A tryptophan on a strand of the MRH domain of the human cation-independent mannose-6-phosphate receptor marked the site studied here. Around it lay leucines, a valine, a threonine-bearing loop and several arginines. A 79-residue helical minibinder was varied against this surface, each variant being built on the running best and compared with it. All structures and effects on binding were computed, not measured.

Target sequence: LECKFVQKHKTYDLRLLSSLTGSWSLVHNGVSYYINLCQKIYKGPLGCSERASICRRTTTGDVQVLGLVHTQKLGVIGDKVVVTYSKGYPCGGNKTASSVIELTCTKTVGRPAFKRFDIDSCTYYFSWDSRAACAV

Starting binder: QERSALTPRLEQRFLDRVEQFGEEVISGQLSPAQFEFFQEMSDILLAEQAQTDPAAGRLLRRARRLWRRVQRRIRRAAQ

Predicted structure:
């Protein structure tokens, strides 16, 4: 899947954060989140779809897809690199879960962090301060 | 539950990516700094996986040897 792009004469290469052996993980309020970029999650929890790029495991052990790899959209909005995924679990109101990862250019590899959940759109937001978000 | 072990298939895909990125540095498609970032990122993720998966620890040691070999190749190509 495409992981390198050009916008406004700047080149971004997110392959540098794509895991071939697993995923990035984080825990927020007892919920585990598993994130990969430009590829599915490898070695994810049971119940994470083979097509998922983002999943979570709730405090009760339920596994929910937060976005599918092939729904990926890449771009730059303001000063952030933004990656989105959609067509996750059904979350009521004829909505499916979506995810937005907002990356900011910094000097470190960084790690994804939970930002917020928007219940109206069923969208999970993550932030990631990373050198991979810098134009090359 | 999580799947328990890194498979040989995934190990080889990772090592192939190291070789691929090395070639991209030589051809000018990737900078040496980007390759060093990839090394740092991979070390972080594999070291974390190695806490619960011995295959990831073995892969990390193999990857560190491969990094050195690829870096030598990059230096020779830059002459």
């Amino acid at each position: 899947l495409e992981c390198k792009f050009v916008q406004k004469h700047k080149t971004y290469d997110l392959r540098l954060l794509s895991s071939l052996t697993g995923s990035w993980s984080l825990v927020h309020n007892g919920v585990s989140y598993y994130i990969n970029l430009c590829q599915k999650i490898y070695k994810g929890p049971l119940g994470c779809s083979e097509r998922a790029s983002i999943c979570r495991r709730t405090t009760t052990g339920d596994v929910q897809v937060l976005g599918l790899v092939h729904t990926q959209k890449l771009g730059v909005i303001g000063d952030k690199v933004v990656v989105t995924y959609s067509k996750g679990y059904p979350c009521g109101g004829n909505k499916t879960a979506s995810s937005v990862i907002e990356l900011t250019c910094t000097k470190t590899v960084g790690r994804p962090a939970f930002k917020r959940f928007d219940i109206d759109s069923c969208t999970y937001y993550f932030s990631w301060d990373s050198r991979a978000a810098c134009a090359v | 539950q999580e799947r328990s072990a890194l498979t040989p298939r995934l190990e080889q895909r990772f090592l192939d990516r190291v070789e691929q990125f090395g070639e991209e540095v030589i051809s000018g498609q990737l900078s040496p700094a980007q390759f060093e970032f990839f090394q740092e990122m991979s070390d972080i993720l594999l070291a974390e996986q190695a806490q619960t998966d011995p295959a990831a620890g073995r892969l990390l040691r193999r990857a560190r040897r491969l990094w050195r070999r690829v870096q030598r190749r990059i230096r020779r190509a830059a002459q």

## Variant 1: E2→Y

E2, in the binder's N-terminal loop, only grazed target G44 and P45. The E2→Y variant was predicted to bind less avidly than the starting design, which remained the running best. The tyrosine lay against both residues and hydrogen-bonded to target Y34, while binder I44 lost contact with target V109. These mostly added contacts did not explain the decline.

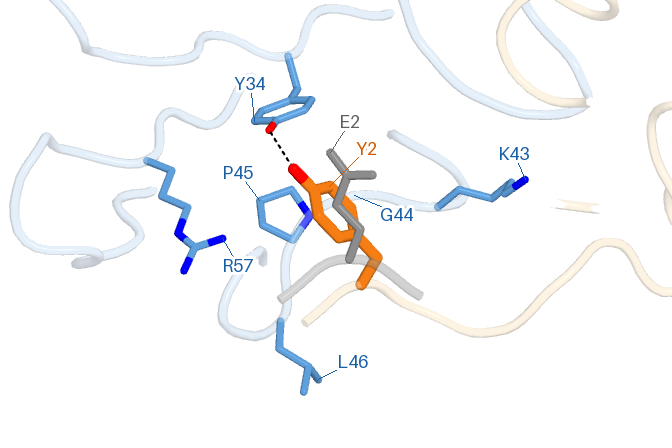
E2→Y is shown near target Y34, G44 and P45, with the old side chain gray, the new one orange and target residues blue. Here and below, any dashes link polar atoms that lie close in one sampled model; the discussion ignores those that don't recur across predictions.

## Variant 2: F37→V

F37, on the binder's second helix, contacted target L16, L17, V109, R131 and A132. F37→V improved predicted affinity and gave the new running best. Valine retained only L16 and R131, which suggested that the aromatic ring had been too bulky for this patch and that a compact side chain let the helix sit more comfortably.

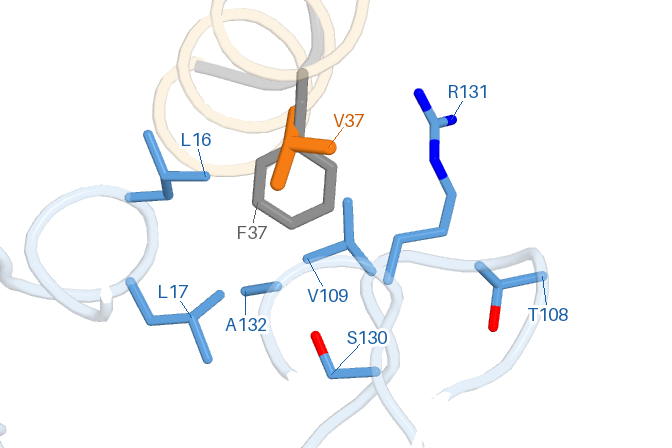
F37→V is shown among target L16, L17, V109, R131 and A132.

## Variant 3: R3→Y and L45→M

Binder R3, in the N-terminal loop, rested on target K43 and G44, and binder L45, on the second helix, on target W24. In the computational screen, R3→Y with L45→M was predicted to weaken binding, and the pair was set aside. Tyrosine kept the arginine's partners, and methionine added target S19 and S23 to W24. This variant alone could not assign the loss to either substitution.

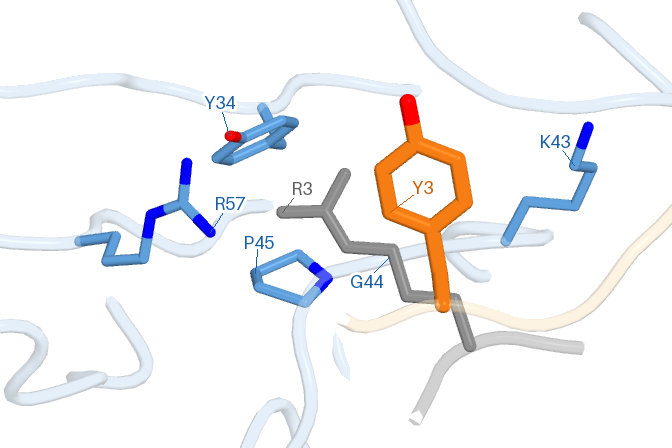
R3→Y is shown beside target K43 and G44.

## Variant 4: A33→D and V37→I

On the binder's second helix, A33 scarcely reached target R131, while V37 touched target L16 and R131. The computed verdict on A33→D with V37→I was a roughly equivalent binder, so neither was kept. Aspartate formed a salt bridge with R131, and isoleucine added target A132. An exposed salt bridge may barely repay the cost of shedding water, although the substitutions could also have offset each other.

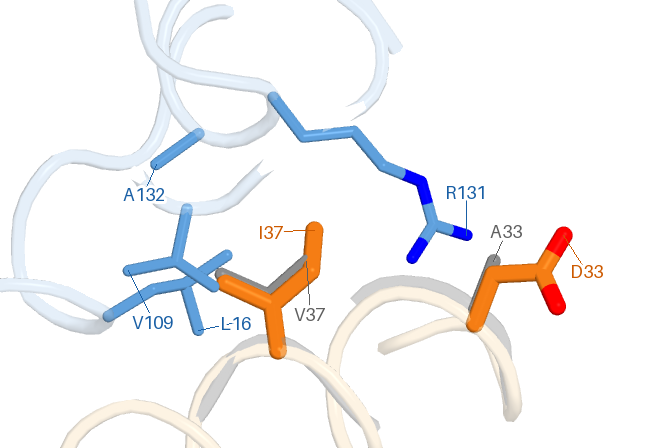
V37→I and A33→D are shown with target L16, R131 and A132.

## Variant 5: R3→Y, E19→R and V37→F

Binder R3 lay against target K43 and G44, and binder V37 against target L16 and R131; E19, on the binder's first helix, had no lasting target contact. With R3→Y, E19→R and V37→F, modelled binding got worse, and the running best stood. Tyrosine gained a hydrogen bond to target Y34, arginine stayed unengaged, and phenylalanine recovered its broad contacts. The returning ring was a plausible cause, given variant 2, but was not isolated here.

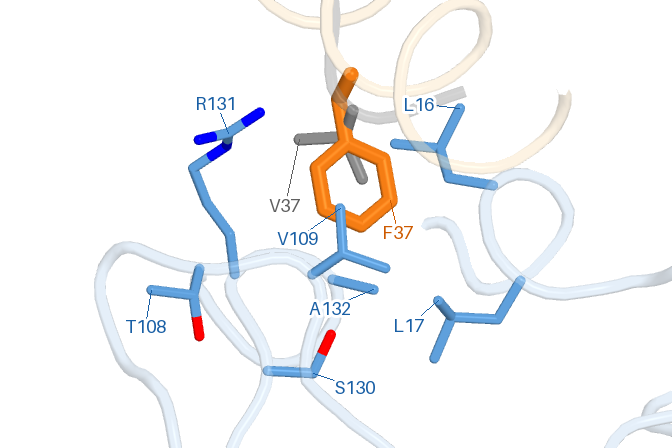
V37→F is shown among target L16, L17, V109, R131 and A132.

## Variant 6: L45→M

Binder L45 leaned on the indole of target W24. Considered alone, L45→M worsened predicted binding and was not retained. Methionine still met W24 and also reached target S23, while binder R3 sat near the similarly charged target K43. A branched, less flexible leucine may have fitted the indole at a lower entropic cost.

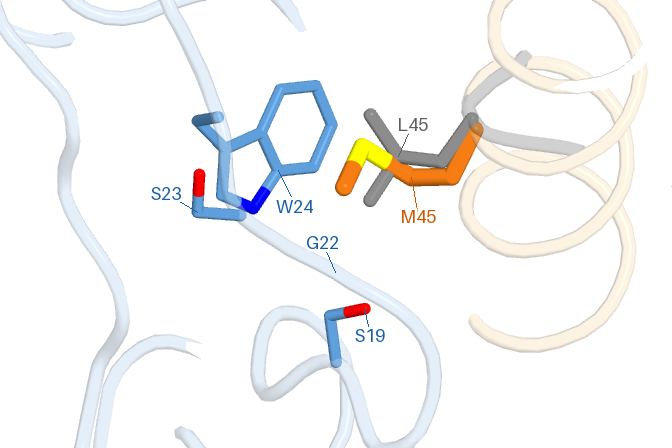
L45→M is shown next to target S19, S23 and W24.

## Variant 7: R3→Y

Binder R3, lying along target K43 and G44, was next replaced on its own. The R3→Y variant was expected to bind about as well as the running best and was not adopted. Tyrosine kept G44 and hydrogen-bonded to target R57, and salt bridges appeared elsewhere without evident benefit. This neutrality pointed to the accompanying substitutions as the likelier liabilities in variants 3 and 5.

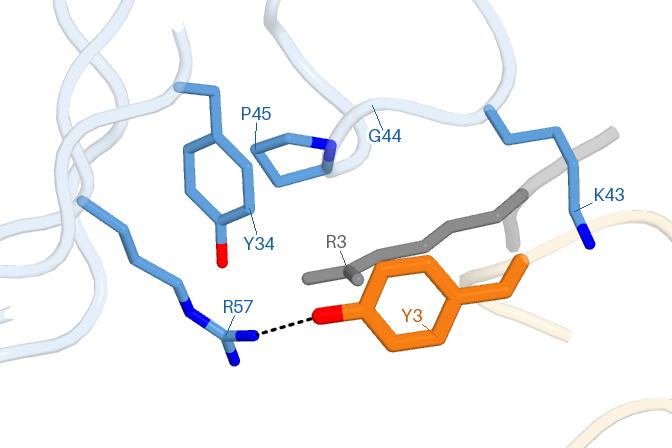
R3→Y is shown with target K43, G44 and R57.

## Variant 8: Q34→E

Q34, on the binder's second helix, sat against target L16 and V136. Q34→E weakened predicted affinity, so glutamine stayed. Glutamate preserved both contacts but brought a negative charge close to target D13. Because the two side chains are nearly identical in shape, repulsion was the probable cause.

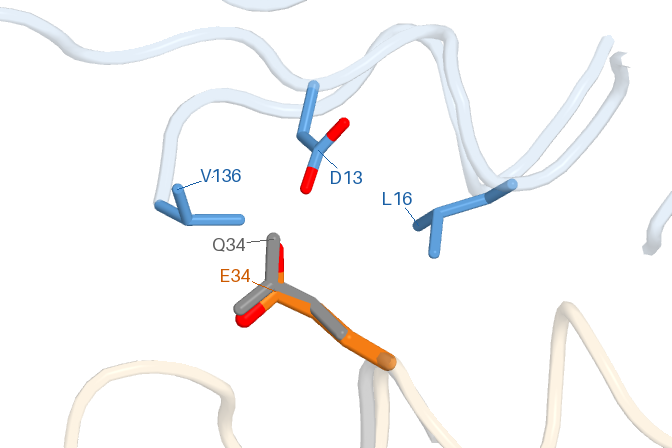
Q34→E is shown with target D13, L16 and V136.

## Variant 9: R3→Y and Q34→L

Binder R3 adjoined target K43 and G44, and binder Q34 adjoined target L16 and V136. In the screen, R3→Y with Q34→L was predicted to weaken binding greatly, and both were discarded. Tyrosine hydrogen-bonded to target Y34 and R57, while leucine exchanged V136 for target R131. Binder V37 and E40 lost target L16 and V109 respectively, and binder R13 lost its hydrogen bond to target Y42. As R3→Y alone had been neutral, leucine may have unseated the second helix, by itself or together with the tyrosine.

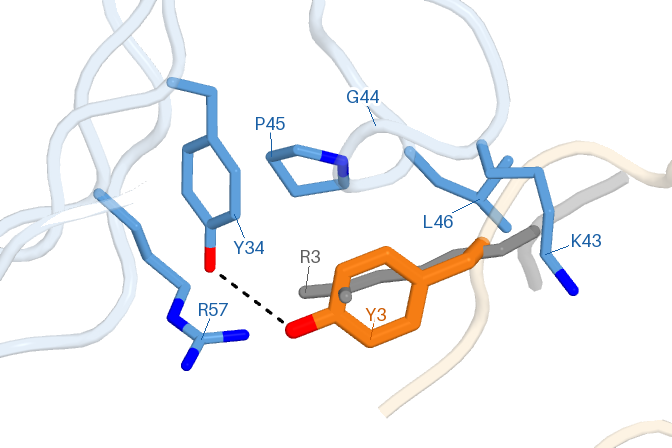
R3→Y is shown among target Y34, K43, G44, P45 and R57.

## Variant 10: Q1→F, F21→Q and L46→S

The binder's N-terminal Q1 brushed target P45 and R57, its first-helix F21 lay on target R15, and its second-helix L46 met target T21. The computed verdict on Q1→F, F21→Q and L46→S was a severely impaired binder, and none was kept. The complex could not be modelled reliably, leaving the new contacts unknown. Making two hydrophobic contact residues polar may have removed needed packing, but no single substitution could be blamed.

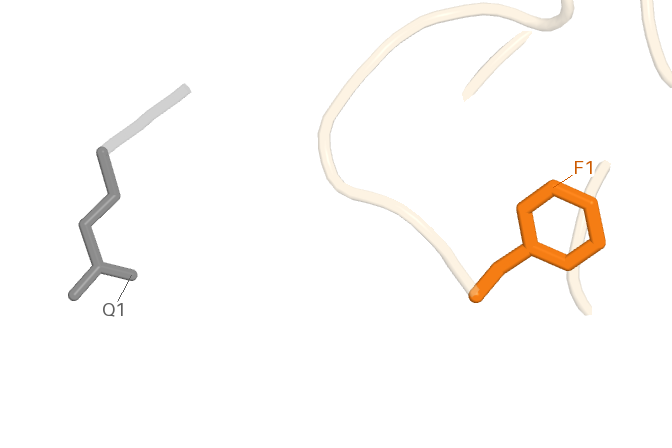
Q1→F is shown with the old binder laid onto the new pose and no target residue near enough to draw.

## Variant 11: E2→F, L10→Q and F21→L

In the running best, binder E2 touched target L46, while first-helix L10 and F21 touched target Y42 and R15 respectively. With E2→F, L10→Q and F21→L, predicted binding got better, and all three were carried forward. Phenylalanine stayed on target L46, glutamine only skimmed target L20, T21 and Y42, and leucine hardly reached R15. Elsewhere, binder R13 gained target L20. A nonpolar ring may have suited the target leucine better than glutamate did, but tyrosine had not helped at position 2, and the gain could be credited only to the set.

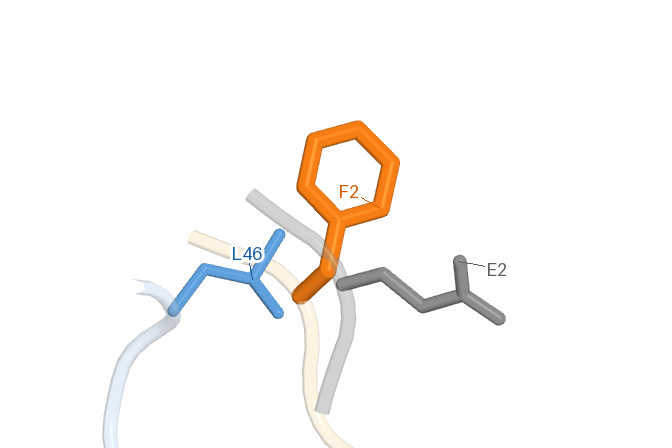
E2→F is shown beside target L46.

## Variant 12: Q29→Y, E48→Y and L59→H

E48, on the binder's second helix, formed a salt bridge with target R111. Binder Q29, in a loop, and L59, on the third helix, made only glancing contact with target K4 and T21 respectively. Taken together, Q29→Y, E48→Y and L59→H sharply worsened predicted binding and were dropped. No trustworthy placement of the binder emerged. Removing the charge that paired with R111 was one possible cause, and disturbing the binder's fold was another.

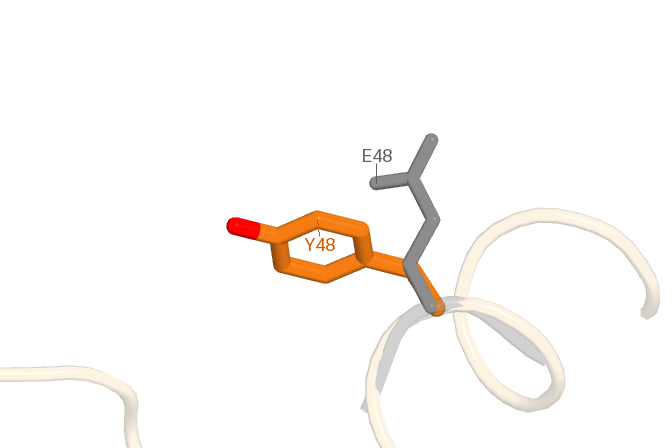
E48→Y is shown with the old binder superposed on the new pose and no target residue close enough to draw.

## Variant 13: E40→Q

E40, on the binder's second helix, rested on target V109. The E40→Q variant was expected to bind about as avidly as the running best, which was left unchanged. Glutamine made the same contact, suggesting that V109 was served by the side chain's aliphatic portion and had little use for its charge.

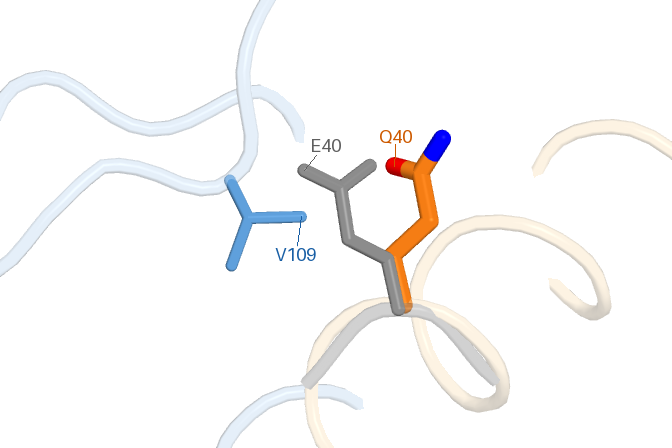
E40→Q is shown against target V109.

## Variant 14: L45→T and E48→Q

Binder L45 covered target S23 and W24, and binder E48 paired with target R111. L45→T with E48→Q greatly weakened predicted affinity, and neither was retained. Threonine touched only W24, and glutamine traded the salt bridge for a hydrogen bond to the backbone of target S25. Binder R13 also lost its contacts with target L20 and Y42. Reduced hydrophobic cover and the missing ion pair were both plausible causes, consistent with variants 6 and 12, but could not be separated.

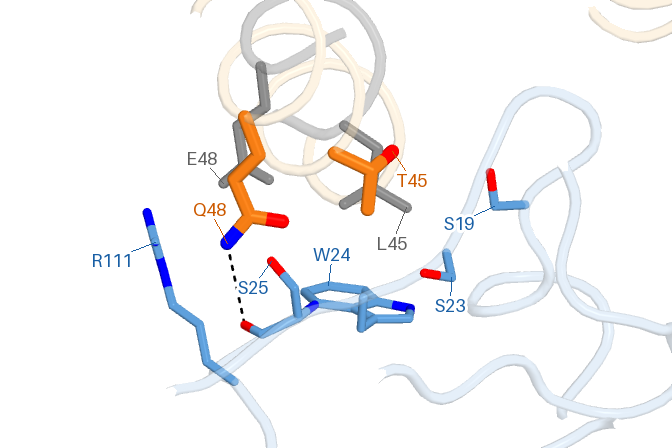
L45→T and E48→Q are shown with target S23, W24, S25 and R111.

## Variant 15: S4→G and M41→A

S4, in the binder's N-terminal loop, grazed target K43, while M41, on its second helix, contacted target L17 and W24. In the screen, S4→G with M41→A was predicted to strengthen binding, and both entered the running best. Glycine remained marginal to K43, and alanine kept only W24. Binder V37, I44 and L45 gained target A132, W24 and S19 respectively. Removing methionine's bulk may have let the helix settle closer, although a contribution from the more flexible glycine could not be excluded.

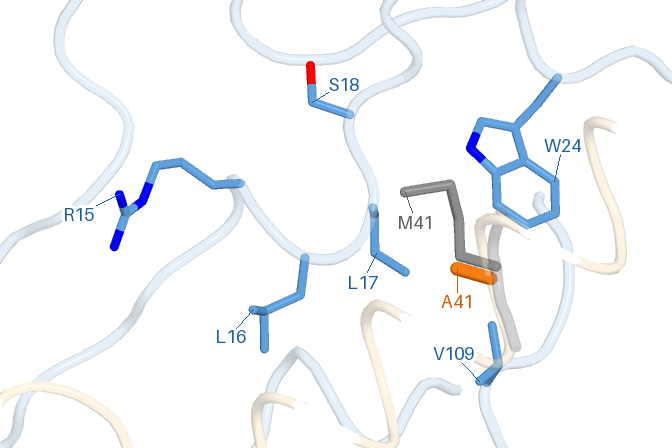
M41→A is shown among target L16, L17, W24 and V109.

## The best design and the preferences of the site

Variant 15 ranked highest, with a confidently modelled interface and far better predicted binding than the start. It carried E2→F, S4→G, L10→Q, F21→L, F37→V and M41→A.

Final binder: QFRGALTPRQEQRFLDRVEQLGEEVISGQLSPAQFEVFQEASDILLAEQAQTDPAAGRLLRRARRLWRRVQRRIRRAAQ

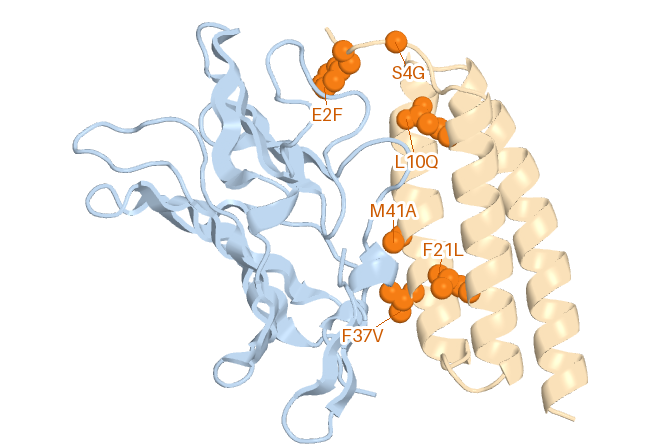
The whole final complex is shown with the target pale blue, the binder pale orange and side chains that differ from the start as orange spheres.

The predictions favored an interface carried by the binder's second helix, with compact nonpolar residues at its center: V37 against target L16, R131 and A132, and A41, tested only alongside S4→G, against target W24. Larger hydrophobic residues surrounded them, with binder F38 on target L16, binder I44 and L45 on W24, and binder L46 on target T21. Toward the ends of the helix, the favored residues were a neutral glutamine at position 34 and, on the evidence of combined substitutions, a glutamate at 48 facing target R111. Binder Q49 hydrogen-bonded to T21 and binder E24 paired with target R15, though neither was varied. Position 40 accepted glutamate or glutamine.

The predictions argued against phenylalanine at binder position 37, methionine at 45, and a negative charge or probably leucine at 34. Less directly, they disfavored small polar residues at 45 and 46 and loss of the acid at 48. Extra contacts from the N-terminal loop brought no dependable gain, and the site appeared to reward a closely seated helix more than larger side chains.